Mutational analysis of a nanobody against a bacterial DUF2358 domain-containing protein

The surface covered by the nanobody (VHH) on this bacterial DUF2358 domain-containing protein ran from a loop and a short strand onto a helix bearing both polar and hydrophobic side chains. All structures and binding effects described here were computed rather than measured.

Target sequence: MDIIEIIKQDYQQFPDHQSYHIYADNVYFKDPMNQFNGLKRYQQMIGFMKTWFLDIQLDLHNITQTDNLIETRWTLSWTTPLPWKPRISIPGRSELKLNAHNLIESHIDYWDCSRWDVVKQLF

Starting nanobody sequence: QVQLVETGGGLVQPGGSLRLSCTASGFISGFFAMNWVRQAPGKGLEWLSGINGDGDSTYYADSVKGRFTISRDNAKNTLYLQMNSLQPDDTAVYFCAKSLGFIVPDDRNDALDIWGQGTQVTVSS

A model of the two together, with the target as the first chain:
């Protein structure tokens, strides 16, 4: 299975059954809320989402590859475990850069909205 | 109202210990990584320690590693810093601060959005 088909499958079942073997051990991750290095930290972030976010859905809209750069467009949504159960929806894109061993060494998410727009959805 | 309040500062002799507490109100602190930062007189901010939202990993600056221990009690919405073997160079105002995300970031300065007012720690004979 090539890396594009692996990523498509991973998005469809997100956050379950993620293919961590296609990531470099010292992968760089950044989104509007987080920035770190290391596959362990990436796995901890996914685990935290699985524990606290309900009905997580990651809708893949487009995926392309140019050389060592894979770009995805998506919408991430979940229900927050607060008494009024706010549903959060974040449209965005990812840049996944591959190293010489065809592993993801950099994973950067960009939101099409601000962090403030996300906070507003909680209320 | 979103607020962080530090307590437990004071005067201590070199070699002594203090335990700082930081209580959050107005938000669920367990959704976020939490941090301790200090500012010595006439100096800039120094990040000391961070702990992930669920407490599964902790991180320390080299200057405090082995002497300070960060912990959290998410049921009480409270963050702690146990400080042992205190030296005069540890004299500072100590702040707790909320990260934007769940994981303690590698670059801490841009990622801390809510801060407490700080508590004074003075190490002096």

Residues were numbered sequentially along each chain, not by an antibody scheme. Every mutation was in the binder, and each variant was built from and compared with the baseline, the best design up to that point.

Asp107Tyr changed a CDR3 residue whose backbone hydrogen-bonded to target Gln35. Against the baseline, it lost on predicted binding. The tyrosine only grazed Gln35 and the bond was gone, suggesting that the ring disturbed the local backbone without adding useful packing.

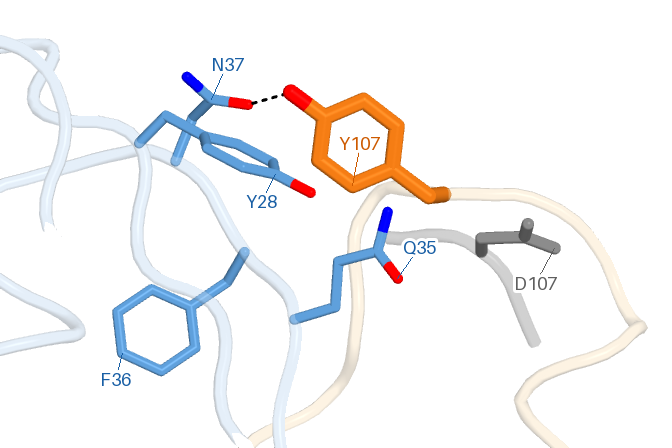
Asp107Tyr is shown near target Gln35, Phe36 and Asn37, with the old side chain gray, the new one orange and target residues blue. In every panel, a dashed line is a polar contact in that particular model; the text goes by what most predictions agree on, which may be fewer bonds.

Ile103Phe replaced a CDR3 side chain that lay against target Phe36, Arg41, Gln44 and Met45. The computed verdict for binding was severe impairment. No reliable binding arrangement emerged, possibly because the space between strand and helix suited a branched aliphatic group but not a larger, rigid ring.

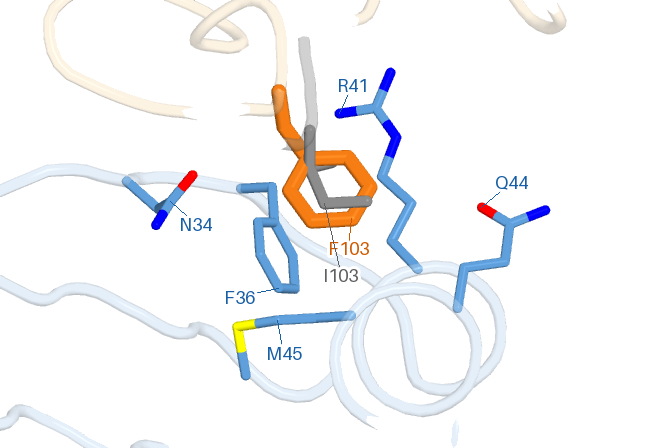
Ile103Phe is shown with target Phe36, Arg41, Gln44 and Met45.

Ser29Phe altered a CDR1 position with no persistent target contact. The variant was predicted to be a better binder and became the baseline. Phe29 also made no lasting contact, but binder Ile28 now met target Trp52, binder Phe31 replaced Phe102 against target Phe53, and binder Tyr59 hydrogen-bonded to target Gln44. The benefit was probably indirect, through a change in how CDR1 sat.

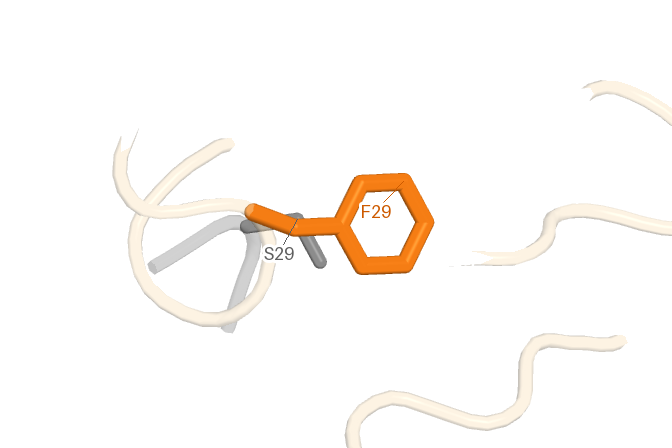
Ser29Phe is shown with no target residue near enough to draw.

Val104Tyr enlarged a CDR3 residue whose backbone hydrogen-bonded to target Arg41. The modelled outcome for target engagement was a large loss. The nanobody could not be placed with confidence; the bulky ring may have distorted the loop presenting that backbone.

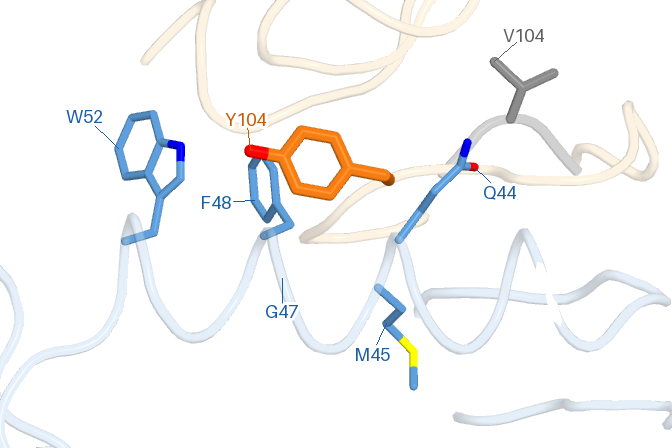
Val104Tyr is overlaid on the earlier design's pose, with target Gln44, Met45, Phe48 and Trp52.

Gly101Ser added a side chain where CDR3 formed a main-chain hydrogen bond with the backbone of target Met33. Predicted affinity decreased sharply relative to the baseline, and the complex was poorly defined. Such a close approach may require glycine's small size or its unusual backbone angles.

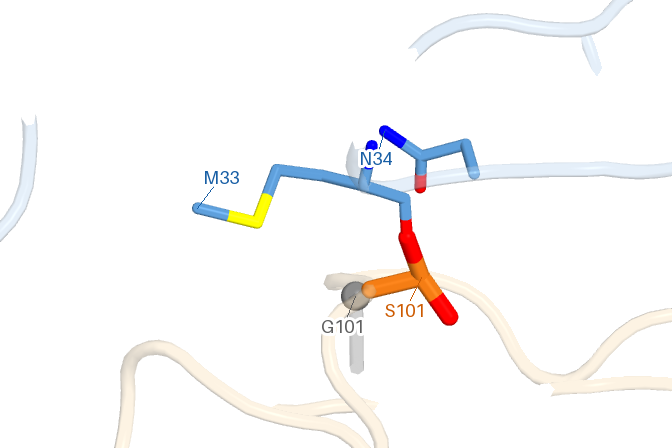
Gly101Ser is shown beside target Met33 and Asn34.

Ser57Asn changed a CDR2 residue hydrogen-bonded to target Gln44. Computed affinity showed no real departure from the baseline, which was retained. Asparagine kept the bond and also rested against Gln44, while binder Leu100 lost contact with target Arg115. Either small polar side chain appeared adequate.

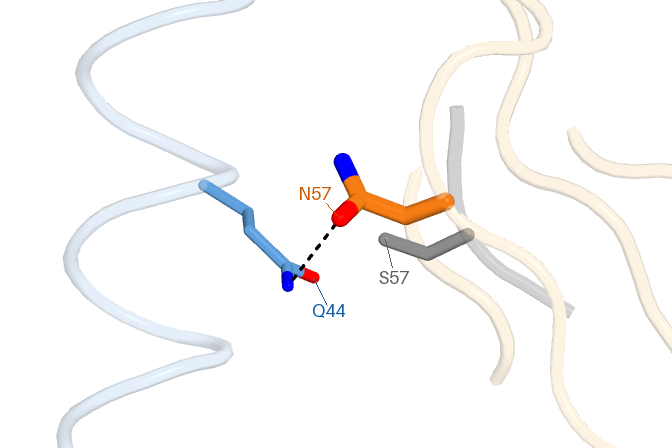
Ser57Asn is shown beside target Gln44.

Gly30Lys replaced a CDR1 residue that only brushed target Phe48 and Trp52. Against the baseline, it lost heavily on predicted binding. Lysine lay against Trp52, but binder Ile28, Phe31 and Phe102 parted from target Trp52, Phe53 and Met49, respectively. The long, charged side chain seemed to displace more valuable hydrophobic packing.

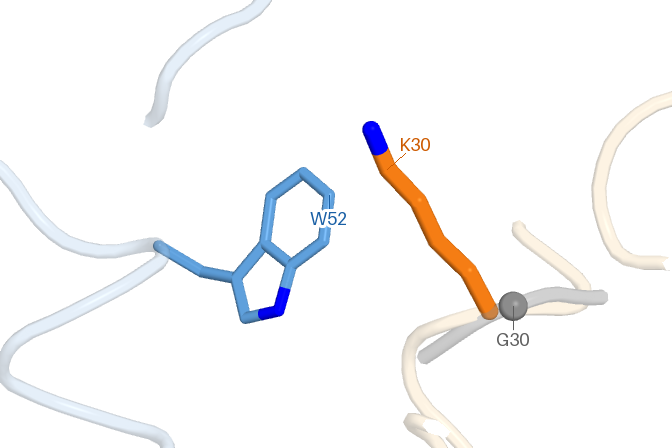
Gly30Lys is shown beside target Trp52.

Gly101Leu returned to the glycine paired with the backbone of target Met33. With leucine introduced, the computed verdict was greatly impaired binding, and no dependable pose was found. Since a small polar and a larger nonpolar replacement fared alike, the position probably had little tolerance for any side chain.

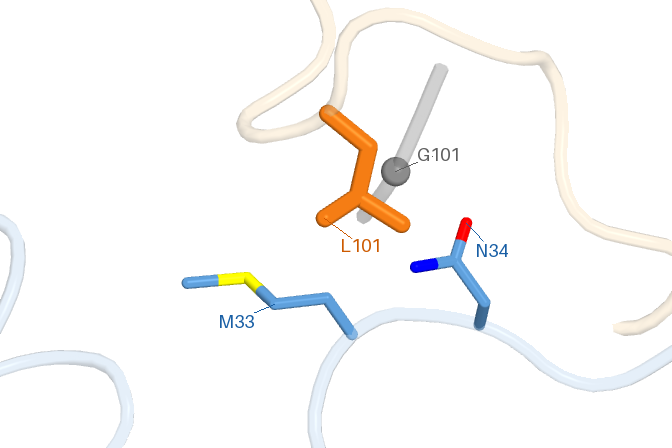
Gly101Leu is shown with target Met33 and Asn34.

Tyr59Trp changed a CDR2 residue that leaned on target Arg41 and hydrogen-bonded to target Gln44. The variant was predicted to be a much poorer binder than the baseline. Its placement was uncertain, perhaps because the indole was too broad and lacked tyrosine's hydroxyl.

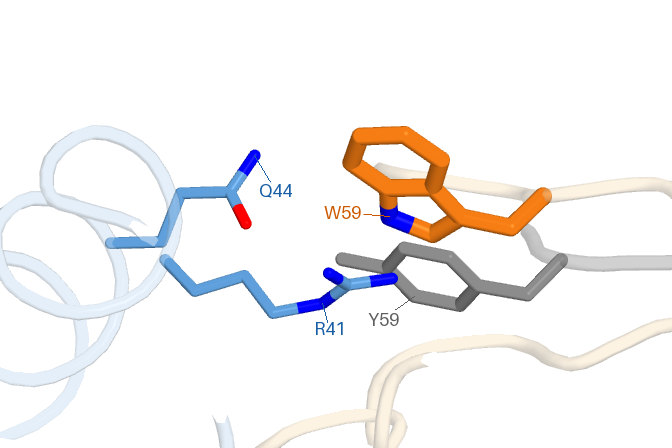
Tyr59Trp is shown with target Arg41 and Gln44.

Asp106Gln removed a CDR3 charge that formed a salt bridge with target Arg41. The aspartate also paired with the backbone of target Gln35, touched Phe36 and Asn37, and hydrogen-bonded to the latter's backbone and side chain. The modelled outcome for engagement was a loss. Glutamine kept the bonds to the target backbone, but exchanged the salt bridge for a hydrogen bond and gave up Phe36 and the Asn37 side-chain bond. Binder Ile28, Asp54 and Tyr59 also lost contacts. A longer, neutral amide was apparently only a partial substitute.

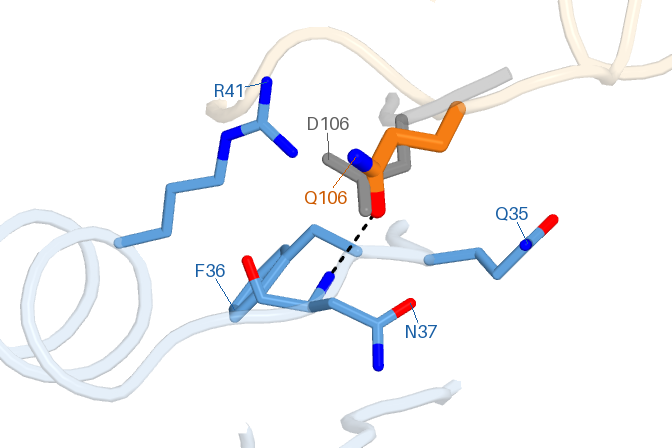
Asp106Gln is shown with target Gln35, Phe36, Asn37 and Arg41.

Phe102Leu replaced a CDR3 ring nestled against target Met45, Phe48 and Met49, at a residue whose backbone bonded to target Asn34. Predicted affinity fell far below the baseline, with no well-defined complex. Leucine, although hydrophobic, probably lacked the reach and flat face to cover this patch.

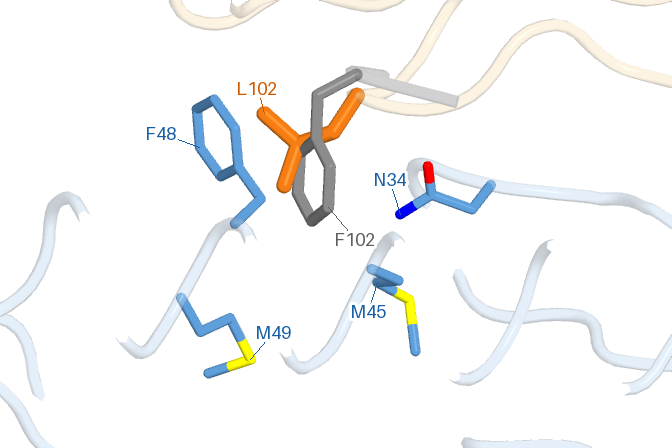
Phe102Leu is shown with target Asn34, Met45, Phe48 and Met49.

Tyr59Asn shortened the CDR2 side chain spanning target Arg41 and Gln44. Computed affinity showed a steep decline from the baseline, and the binding mode was unresolved. Together with the tryptophan variant, this suggested that neither aromaticity nor polarity sufficed without tyrosine's geometry.

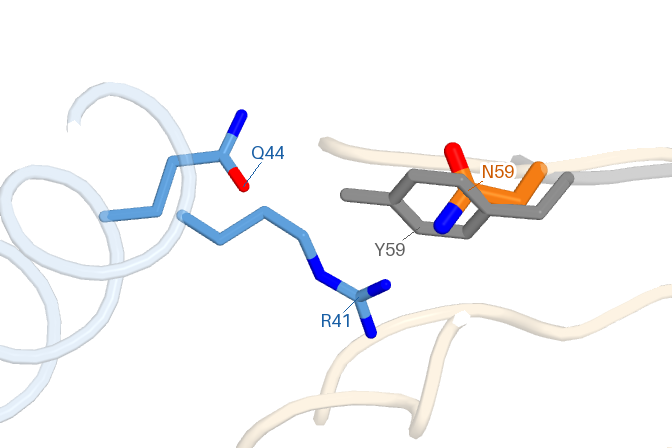
Tyr59Asn is shown with target Arg41 and Gln44.

Asp54Ser changed a CDR2 residue resting on target Phe48. It roughly tied with the baseline on predicted binding and was not carried forward. Serine still touched Phe48, so the charge seemed dispensable, although binder Phe102 left target Met49 and binder Asp106 lost a hydrogen bond to target Asn37.

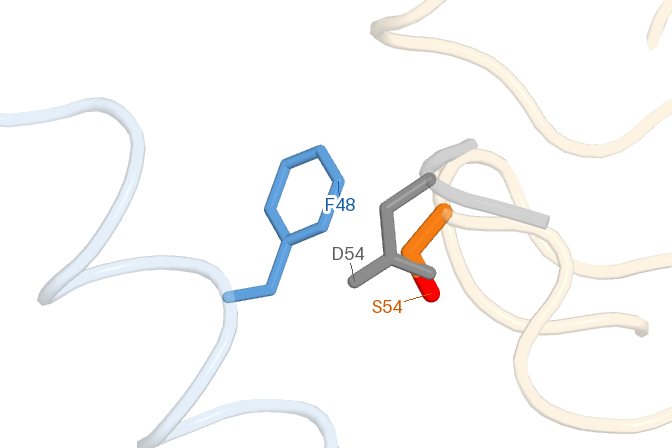
Asp54Ser is shown beside target Phe48.

Pro105Gln replaced a CDR3 residue in marginal contact with target Gln35 and Arg41. The computed verdict for binding was strong impairment, without a trustworthy pose. Direct contacts did not explain this result; proline may have held the loop in shape for its neighbours.

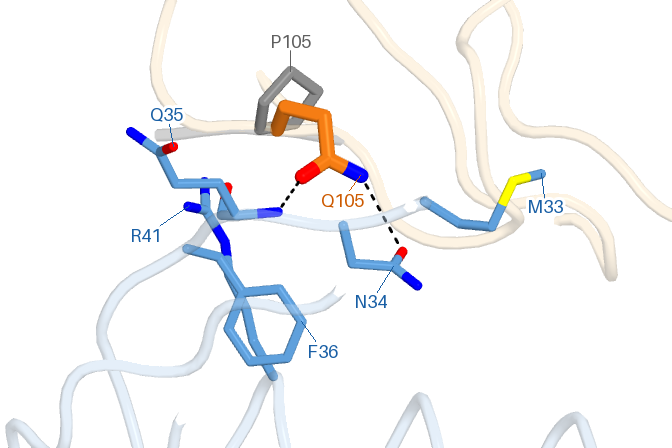
Pro105Gln is shown with target Asn34, Gln35, Phe36 and Arg41.

Gly53Ala added a methyl group to a CDR2 residue that scarcely reached target Phe48. The variant was predicted to be a better binder and became the baseline. Alanine packed against Phe48, plausibly filling a small gap beside the ring. Binder Ile28 shifted from target Trp52 to Leu82, and binder Phe31 from target Phe53 to Thr80. At target Gln44, binder Asp56 gained packing while Tyr59 lost its hydrogen bond.

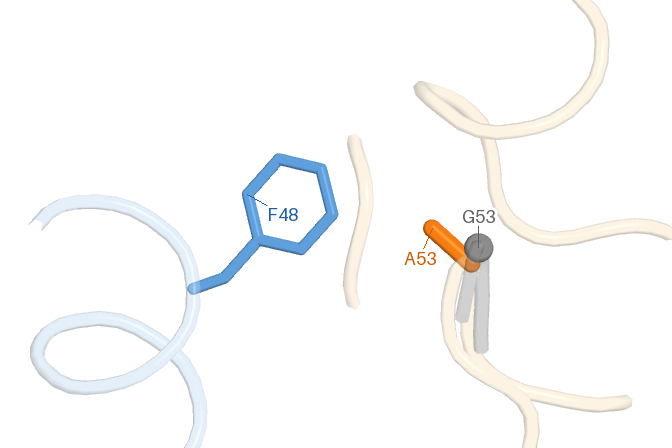
Gly53Ala is shown beside target Phe48.

Phe31Ser removed a CDR1 ring that lay on target Trp52 and Thr80. The modelled outcome for engagement was a major loss. The nanobody had no clear position on the target, presumably because serine could not replace the ring's broad nonpolar surface.

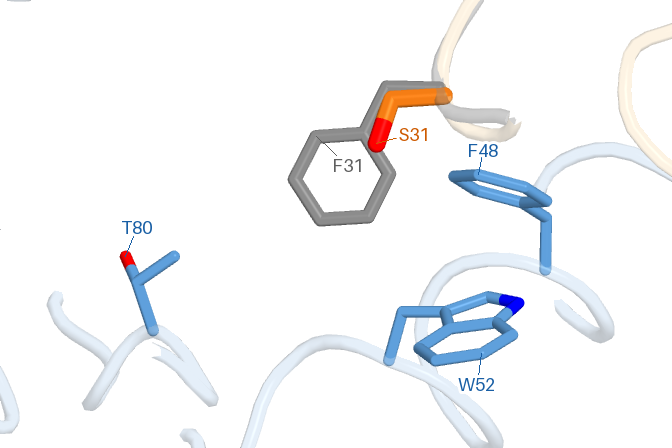
Phe31Ser is overlaid on the earlier design's pose, with target Phe48, Trp52 and Thr80.

Asp106Val changed the aspartate that, in this baseline, touched target Phe36 and Asn37 and hydrogen-bonded to the Asn37 backbone. Predicted affinity decreased greatly. Valine kept only the Phe36 contact, and binder Phe31 left target Trp52, although binder Tyr59 regained its bond to target Gln44. Glutamine had preserved the bond to the Asn37 backbone and cost less against its own baseline, suggesting that this polar link mattered.

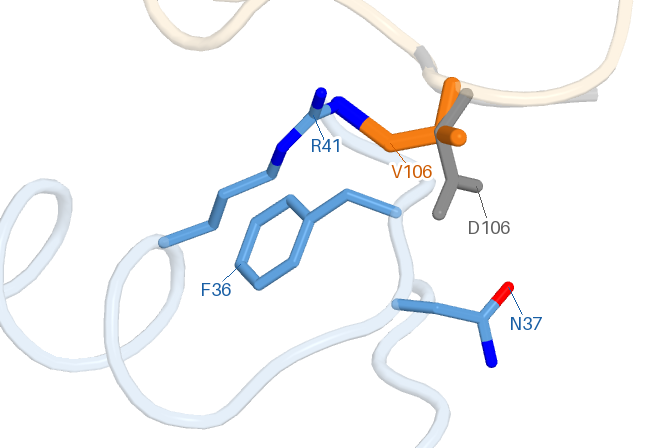
Asp106Val is shown with target Phe36, Asn37 and Arg41.

The best design overall was Ser29Phe+Gly53Ala. It ranked far above the start in predicted binding, and its interface was modelled with moderate confidence.

Final nanobody sequence: QVQLVETGGGLVQPGGSLRLSCTASGFIFGFFAMNWVRQAPGKGLEWLSGINADGDSTYYADSVKGRFTISRDNAKNTLYLQMNSLQPDDTAVYFCAKSLGFIVPDDRNDALDIWGQGTQVTVSS

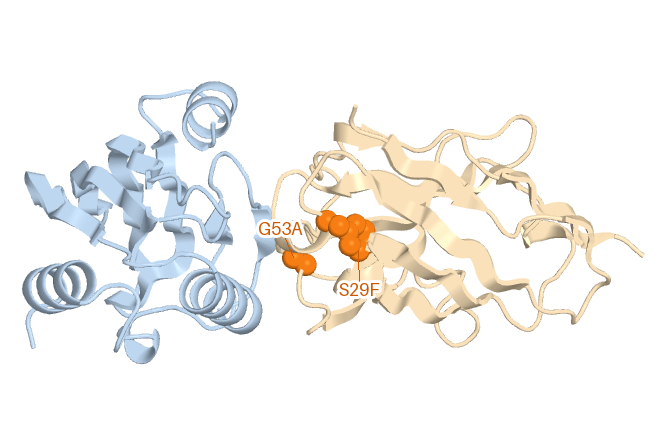
The final complex is shown with the target pale blue, the binder pale orange and the side chains changed by Ser29Phe+Gly53Ala as orange spheres.

The predictions favored a binder whose CDR3 followed the target's loop and strand while presenting hydrophobic side chains to its helix. This meant Gly101 against the backbone of target Met33, aromatic Phe102 on target Met45, Phe48 and Met49, and branched Ile103 between target Phe36 and the helix. Val104 and Pro105 probably maintained the loop's shape, and Asp106 supplied a short, acidic hydrogen-bonding group at target Asn37.

In CDR2, they favored alanine over glycine at position 53 beside target Phe48, tyrosine at 59 on target Arg41, and polar residues around target Gln44, with some latitude at 54 and 57. In CDR1, they favored phenylalanine both at 31, against target Trp52, and at 29, apparently as indirect support. The changes to avoid, on these predictions, were a side chain at 101, lysine at 30, aromatic bulk at 103, 104 or 107, smaller replacements for the rings at 31, 59 or 102, tryptophan at 59, and the loss of Pro105 or Asp106.